# Editing an antibody Fv against an archaeal Toprim protein

The target was a Toprim domain-containing protein from Archaea, possibly a single domain of it.

Target sequence: MSLSRRKFDYILEHVKRLKELSMECPVIVEGARDEQALRAVGVEGEILKVQTAGSVVEFCEGIAARYDEVILFTDLDSAGKRIGKAVKKYLTDKGVKVDDNTAKRLMYALDTAEAENLSKRFEKACRRFRYP

Starting antibody Fv, numbered sequentially along each chain: VH: QVQLQQPGTDLVKPGASVKLSCKASGYTFTSQTMHWVKQRPGQGLEWIGNIYPGNGASNQNEKFKNKATLTVDKSSSTAYMHLSSLTSEDSAVYYCAIPLESTLYWGQGTTLTVSS VL: DIVMTQSQKFMSTSVGDRVSVTCKASQNVEDDVAWYQQKPGQSPKALIYSASTRRSGVPDRFTGSGSGTDFTLTISDVQSEDLTEYFCEQIYRPTPTFGGGTKLEIK

Predicted structure:
């Protein structure tokens, strides 16, 4: 499917929003390759990796103690959805606000289910539209 | 409709400088990067560089680093390319262009002749 | 810089024929290739982007194909107005580069 200018502007808007939100609350990813992809699109805020904890429960306990809001940026494949659903449920039960819509919108618009591919897809879109 | 207006010709002496213009209309000038491309007769096309009118950021082909300087005037929606120390190698058609539909939309070009 | 090579500078064809213009990149450029048509005395006009996607308004007889290093612009049912020059362009690296051009001539 060809990428329209309107869809590209939508992608740019949501990359900008992700960058702004990341300065106010942490972004949750699965592992280091996902973190690298988010850094490559310009996310400068705190990124927390599920894979650094011994369990999802341990990971979420650390977050609930420190943060009121998080951005959930896990993969959209079946394994990523299971992890994301567990994290979202736990954090929501503890009163933490979870934004998972920014990630879904970006990955859908860039035709990827994996966060680690986000930067490659975004860079290709930027080349197509000659965006500096 | 998008238009990129360039003077048709210019004649200059070797060693002089020239400032080529590209007046844009039909789109938001500050929203698109302006590109410059050189075409010599019988030669291919060479990308010179670009400039983003929104903030003045520019990129330039290393080959043209000491030859071409790109500027914009936002108030007149006009892009400029200054060419210095002109030689016969600079005789060419010079195009301005903007991205449109994932390719370049080109002005009609200015034919520059450097002649003694 | 990535070199884009159009090995045939001239190609002879006839109205109604099918002709293919080739372009080879010095390294993998994925599908980040565009094709332009330039008539004498005119500026280039874009035909194809992303190697195979026609711009709006470009006739169906123009088809782009290829990926990686080898790219082809095919013109089916050549018309008299198609007997002009064609360039490929890569935008994979920050300095875009163009092929040397291929002129289609009447046979």
């Amino acid at each position: 499917m060809s990428l329209s200018r309107r869809k590209f502007d939508y992608i740019l808007e949501h990359v900008k929003r992700l960058k702004e939100l990341s300065m106010e609350c942490p972004v949750i990813v699965e592992g280091a390759r996902d973190e690298q992809a988010l850094r490559a699109v310009g996310v400068e805020g705190e990124i927390l990796k599920v894979q650094t904890a011994g369990s999802v429960v341990e990971f979420c306990e650390g977050i609930a103690a420190r943060y009121d809001e998080v951005i959930l940026f896990t993969d959209l494949d079946s394994a990523g959805k299971r992890i994301g659903k567990a994290v979202k449920k736990y954090l929501t039960d503890k009163g933490v606000k979870v934004d998972d819509n920014t990630a879904k919108r970006l990955m859908y618009a860039l035709d990827t289910a994996e966060a680690e591919n986000l930067s490659k897809r975004f860079e290709k879109a930027c080349r197509r539209f000659r965006y500096p | 409709q998008v238009q990129l207006q360039q003077p048709g010709t210019d004649l200059v002496k070797p060693g002089a400088s020239v400032k080529l213009s590209c007046k844009a209309s039909g789109y938001t000038f500050t929203s698109q990067t302006m590109h410059w491309v050189k075409q010599r007769p019988g030669q291919g096309l060479e990308w010179i560089g670009n400039i983003y009118p929104g903030n003045g950021a520019s990129n330039q082909n290393e080959k043209f680093k000491n030859k071409a300087t790109l500027t914009v005037d936002k108030s007149s929606s006009t892009a400029y390319m200054h060419l210095s120390s002109l030689t016969s190698e600079d005789s060419a058609v010079y195009y301005c262009a903007i991205p449109l539909e994932s390719t370049l939309y080109w002005g009609q070009g200015t034919t520059l002749t450097v002649s003694s | 810089d990535i070199v884009m090579t159009q090995s045939q500078k001239f190609m002879s064809t006839s109205v109604g024929d099918r002709v293919s213009v080739t372009c080879k990149a010095s390294q993998n450029v994925e599908d980040d290739v565009a094709w332009y048509q330039q008539k004498p005395g005119q500026s280039p006009k874009a035909l194809i982007y992303s190697a195979s996607t026609r711009r709006s308004g470009v006739p169906d007889r123009f088809t782009g194909s290829g990926s990686g290093t080898d790219f082809t612009l095919t013109i089916s049912d050549v018309q008299s107005e198609d007997l002009t020059e064609y360039f490929c362009e890569q935008i994979y690296r920050p300095t875009p580069t163009f092929g040397g051009g291929t002129k289609l001539e009447i046979k």

All structures and binding effects here were predicted by a model, so experiments might show something different.

## Trial 1: L:D31Q

The first edit, L:D31Q in CDR-L1, made predicted binding weaker. (L: and H: mark the binder's light and heavy chains, and target residues have no prefix.) L:Asp31 had formed a salt bridge with the target's Lys124. Glutamine can still make hydrogen bonds but has no charge, so the loss of that attraction was a plausible cause. The variant could not be placed reliably on the target, however, which left its contacts unknown. The starting design remained the parent, the best design so far and the base for the next edit.

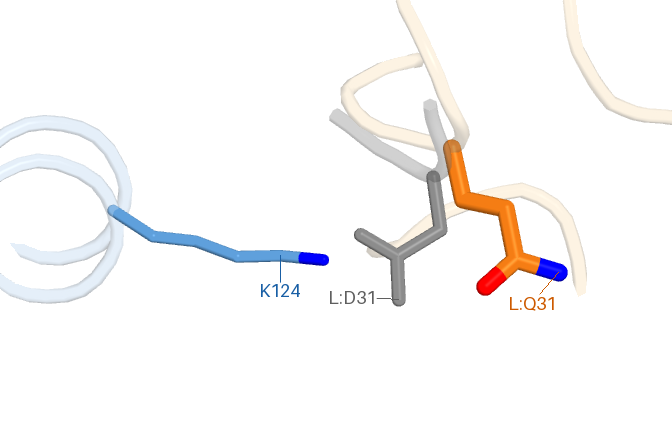
L:D31Q beside Lys124, with the old side chain in gray, the new one in orange and the target's residue in blue. In every panel, a dashed line is a polar contact in that particular model; only those that persist from model to model count as bonds in the text.

## Trial 2: L:E30N

One position earlier in the same loop, L:E30N was expected to reduce affinity. L:Glu30 had made salt bridges with Lys124 and Arg127 on the target, and asparagine is both shorter and neutral. Again no trustworthy pose emerged, but together the two trials suggested that this basic patch favored negative charge in CDR-L1. The edit was dropped.

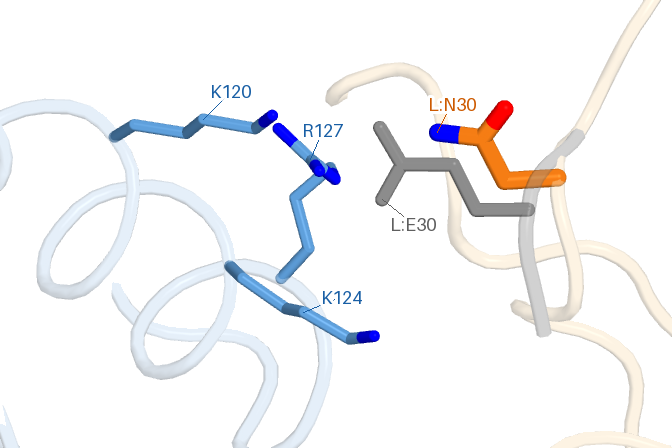
L:E30N with the target's Lys120, Lys124 and Arg127.

## Trial 3: H:Y52W

In CDR-H2, H:Y52W left predicted binding about the same. The tyrosine had made no consistent contact with the target, whereas the larger tryptophan lay against Tyr131 and Pro132 at the target's C-terminus. H:Thr33 also met Pro132. These added contacts brought no evident benefit, and the parent kept its tyrosine.

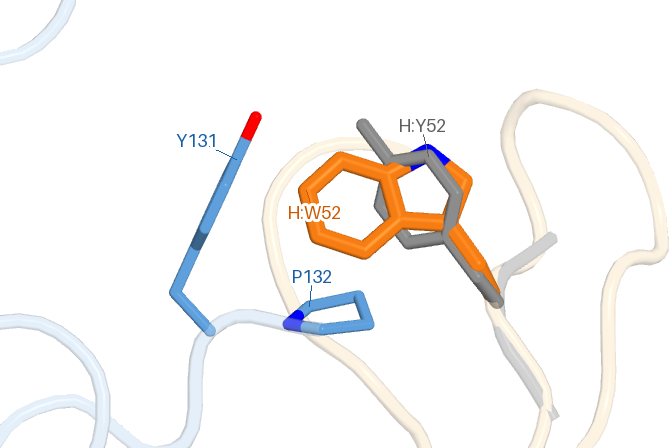
H:Y52W with the target's Tyr131 and Pro132.

## Trial 4: H:S102E

Expected affinity was essentially unchanged by H:S102E in CDR-H3. The serine had only grazed Arg128 and Arg130. The longer glutamate hydrogen-bonded to the backbone of Leu3 and rested against Phe129, while H:Gln32 and the backbone of H:Ser31 gained hydrogen bonds to Arg5. The new charge found no salt-bridge partner, so the cost of drawing it out of water may have offset those gains. The edit was not kept.

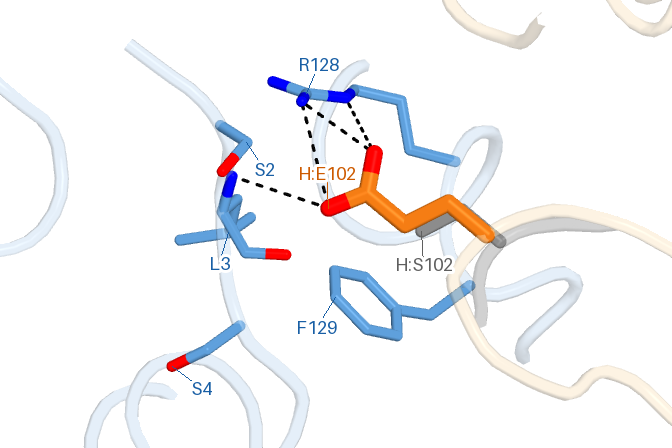
H:S102E with the target's Ser2, Leu3, Ser4, Arg128 and Phe129.

## Trial 5: L:I91L

The CDR-L3 edit L:I91L made no real difference to predicted binding. Isoleucine had sat at the edge of contact with Arg127, Arg128 and Arg130. Leucine settled against Arg130, and H:Gln32 picked up a hydrogen bond to Arg5. The two side chains are hydrophobic isomers, and moving the branch point apparently mattered little here. The parent stayed as it was.

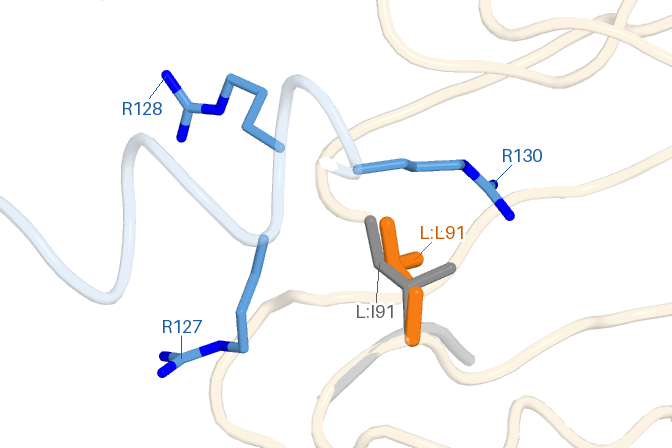
L:I91L with the target's Arg127, Arg128 and Arg130.

## Trial 6: H:G54K

With H:G54K in CDR-H2, predicted binding was stronger. Neither the glycine nor the lysine touched the target consistently, and the contact gained lay elsewhere, between H:Thr33 and Pro132. That contact had also appeared in trial 3 without benefit, so the contacts did not explain the result. Replacing a flexible glycine may have altered the loop's preferred shape. This variant became the parent.

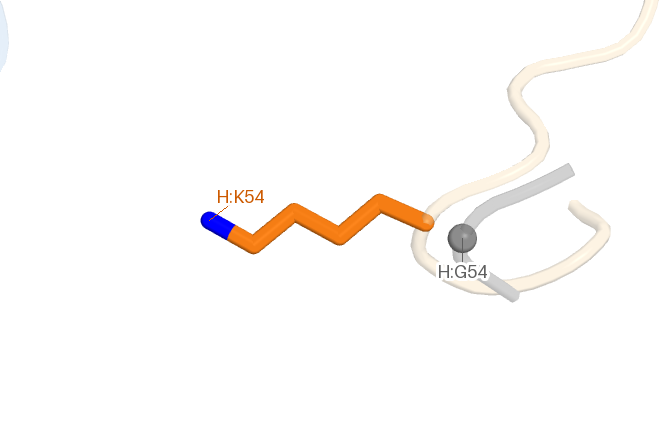
H:G54K, with no target residue near enough to be drawn.

## Trial 7: H:S31Y, H:P99G and L:Y92V

Made together, H:S31Y in CDR-H1, H:P99G in CDR-H3 and L:Y92V in CDR-L3 were expected to enhance affinity. H:Tyr31 leaned on Arg5, which the serine had only brushed. H:Gly99 gave up most of the proline's contact with Arg130, and L:Val92 kept the tyrosine's contact with Arg127 using a much smaller side chain.

The binder also shifted on the target. H:Asn50 now met Pro132, H:Tyr52 met Tyr131, and the recently added H:Lys54 formed a salt bridge with Asp9. Trimming the two CDR3 loops may have let CDR-H2 settle closer, although this trial alone could not assign credit to any one edit. All three were carried forward.

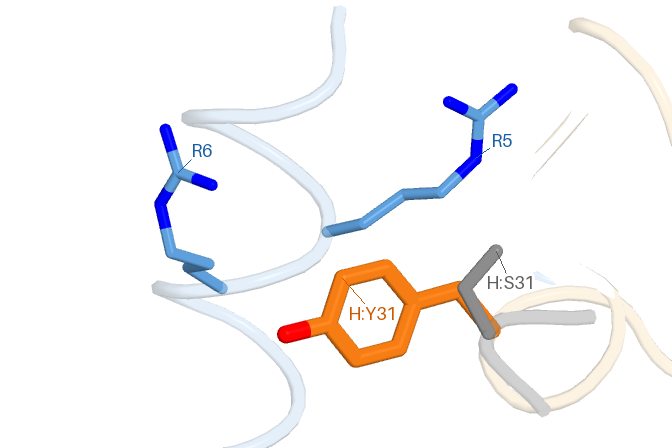
H:S31Y with the target's Arg5 and Arg6, the old binder overlaid on the new pose.

## Trial 8: H:Y52W

Repeated on the new parent, H:Y52W made predicted binding weaker. By now H:Tyr52 already lay against Tyr131 and Pro132. Tryptophan kept those contacts and reached Phe8, while H:Tyr31 touched Met1 and H:Asn50 hydrogen-bonded to the Arg130 backbone. None of this explained the decline. Perhaps a bulkier ring was harmless while the position had room, as in trial 3, but awkward once it sat closer to the target. Tyrosine stayed.

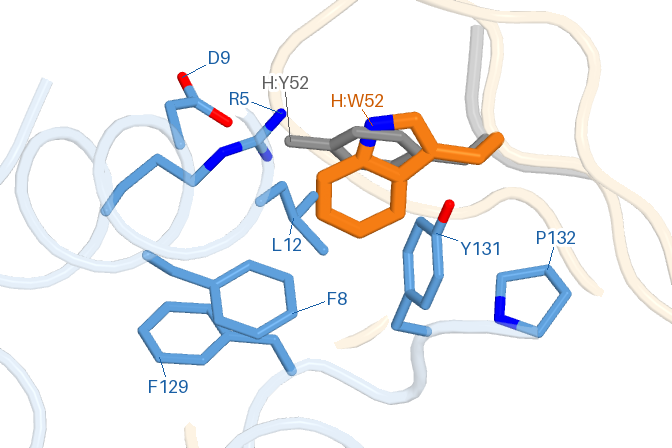
H:Y52W with the target's Arg5, Phe8, Asp9, Leu12, Phe129, Tyr131 and Pro132.

## Trial 9: H:Y52F

At the same position, H:Y52F left expected affinity about level with the parent's. Phenylalanine, which is tyrosine without the hydroxyl, made the same contacts with Tyr131 and Pro132. That suggested the ring did the useful work and the hydroxyl added little. The parent was retained.

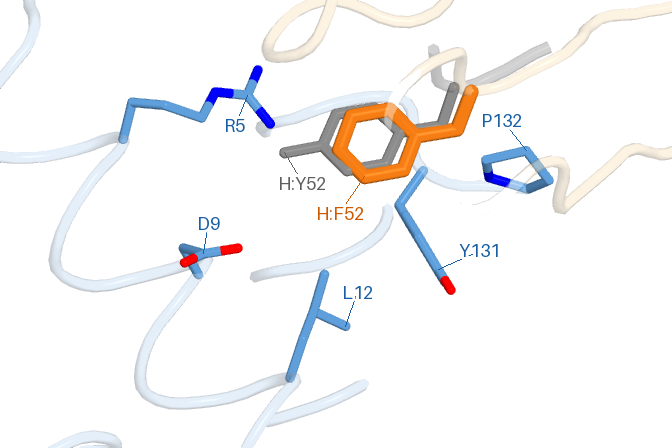
H:Y52F with the target's Arg5, Asp9, Leu12, Tyr131 and Pro132.

## Trial 10: L:V92Y

The edit L:V92Y undid one part of trial 7, and predicted binding became much weaker. Both side chains contacted Arg127, but with tyrosine the neighboring L:Arg93 lost its salt bridge and packing with Glu123, and H:Ala57 lost touch with Tyr131. The large ring probably did not fit the shifted pose. This reversal isolated L:Val92 as important in the parent, though it left the roles of the other two edits open. Valine was kept.

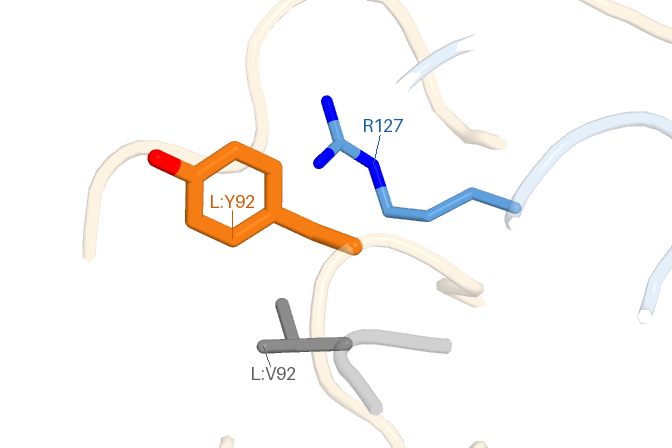
L:V92Y with the target's Arg127.

## Trial 11: L:I91E

Next door, L:I91E was expected to reduce affinity sharply. In this parent, L:Ile91 nestled against Arg127 and Arg130. Glutamate might seem a natural partner for arginines, but the variant gave no dependable pose to inspect. An arginine also offers a hydrocarbon stem and a flat face for packing, and the isoleucine may have been using those surfaces. Another acid close to L:Glu89 could have been unfavorable too. The edit was discarded.

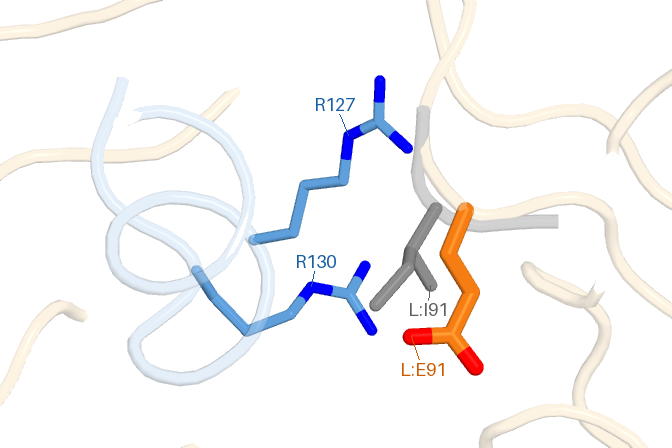
L:I91E with the target's Arg127 and Arg130, the variant overlaid on the parent's pose.

## Trial 12: L:D32K

Predicted binding was far weaker after L:D32K, a charge reversal in CDR-L1. L:Asp32 had formed salt bridges with Lys124 and Arg127. Lysine still touched Arg127 but placed like charges side by side. L:Glu30 also lost its salt bridge to Lys124, H:Ala57 its contact with Pro132, and the H:Ser102 backbone its hydrogen bond to Arg130.

New contacts from H:Asn50 to the Arg130 backbone and from H:Tyr52 to Leu12 did not compensate. Trading attraction for repulsion was the likely cause, and the aspartate stayed.

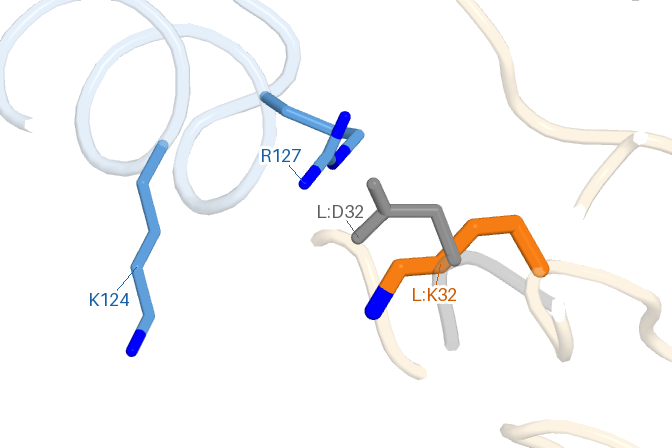
L:D32K with the target's Lys124 and Arg127.

## Trial 13: L:I91N

Back in CDR-L3, L:I91N gave weaker predicted binding. Isoleucine had rested against both Arg127 and Arg130. Asparagine kept the packing with Arg130 and hydrogen-bonded to it and to the Arg127 backbone, while H:Tyr52 reached Leu12. Such hydrogen bonds may only have replaced ones made with water. With leucine tolerated earlier, asparagine worse and glutamate far worse, the position appeared to prefer a hydrophobic side chain. The parent kept its isoleucine.

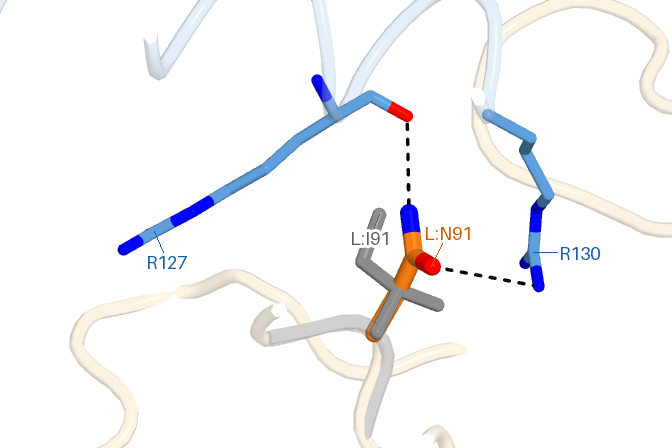
L:I91N with the target's Arg127 and Arg130.

## Trial 14: H:Q32V

In CDR-H1, H:Q32V was expected to enhance affinity. Glutamine and valine both lay against Arg5, and the differences appeared elsewhere: H:Thr33 met Arg130, H:Tyr52 met Leu12, and H:Lys54 gained a salt bridge with Glu13. The shorter, less flexible valine may have let the heavy chain sit more snugly against the target's N-terminal helix. The variant became the parent.

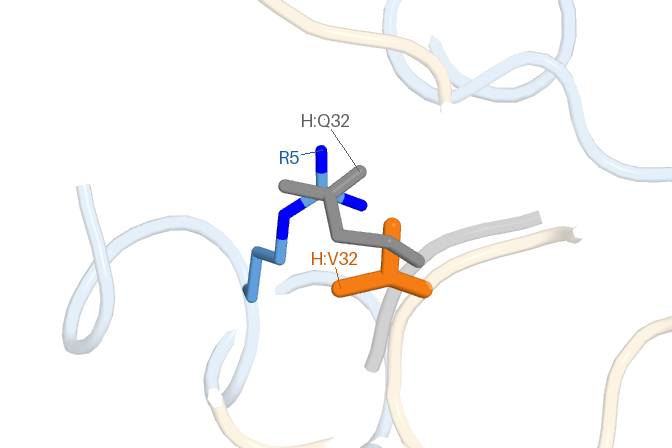
H:Q32V with the target's Arg5.

## Trial 15: H:T33S

Removing a methyl group with H:T33S, also in CDR-H1, made predicted binding stronger. Threonine had hydrogen-bonded to the Arg130 backbone and pressed against Arg130 and Pro132. Serine gave up that packing but hydrogen-bonded to the backbones of both Phe129 and Arg130, and H:Asn50 gained a hydrogen bond to the Arg130 backbone as well. The smaller side chain probably gave these polar groups better access to the target's main chain. The edit was kept.

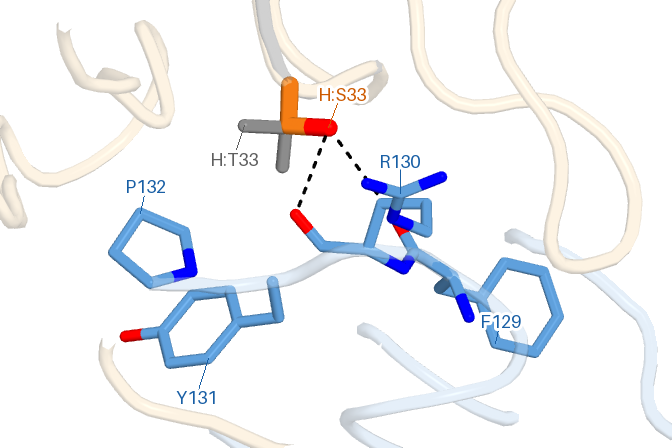
H:T33S with the target's Phe129, Arg130, Tyr131 and Pro132.

## The final design

The best design came from trial 15 and carried H:S31Y, H:Q32V, H:T33S, H:G54K, H:P99G and L:Y92V. Its predicted binding was much stronger than the starting design's, and its interface was modelled with confidence.

Final sequence: VH: QVQLQQPGTDLVKPGASVKLSCKASGYTFTYVSMHWVKQRPGQGLEWIGNIYPKNGASNQNEKFKNKATLTVDKSSSTAYMHLSSLTSEDSAVYYCAIGLESTLYWGQGTTLTVSS VL: DIVMTQSQKFMSTSVGDRVSVTCKASQNVEDDVAWYQQKPGQSPKALIYSASTRRSGVPDRFTGSGSGTDFTLTISDVQSEDLTEYFCEQIVRPTPTFGGGTKLEIK

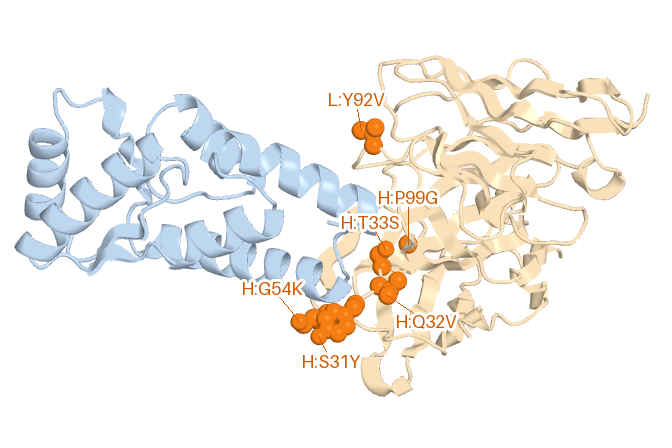
The final complex, with the target in pale blue, the binder in pale orange and the side chains that differ from the start as orange spheres.

## What this target wants from a binder

The predictions favored acidic side chains facing the target's basic C-terminal stretch. In the final model, L:Glu30 and L:Asp32 paired with Arg127, H:Glu101 with Arg128, and L:Glu89 with Arg130, although the last two binder positions were never varied. Alongside these charges, modest hydrophobic side chains did best, with L:Ile91 against Arg127 and Arg130 and L:Val92 against Arg127. Their neighbor L:Arg93 paired with Glu123 and hydrogen-bonded to the backbone of the target's tail.

On the heavy chain, the predictions favored a small hydroxyl side chain, H:Ser33, for reaching the backbone of Phe129 and Arg130, supported by H:His35 and H:Asn50. A tyrosine or phenylalanine ring at H:52 suited Tyr131 and Pro132. Toward the N-terminal helix, the compact H:Val32 lay against Arg5, and the positive H:Lys54 complemented Asp9 and Glu13.

The predictions argued against neutralizing or reversing the CDR-L1 acids, placing a polar or acidic residue at L:91 and, once the pose had shifted, adding bulk with tyrosine at L:92 or tryptophan at H:52. Extra contacts alone were a poor guide to predicted affinity, which seemed to depend more on a suitable charge and size at each position.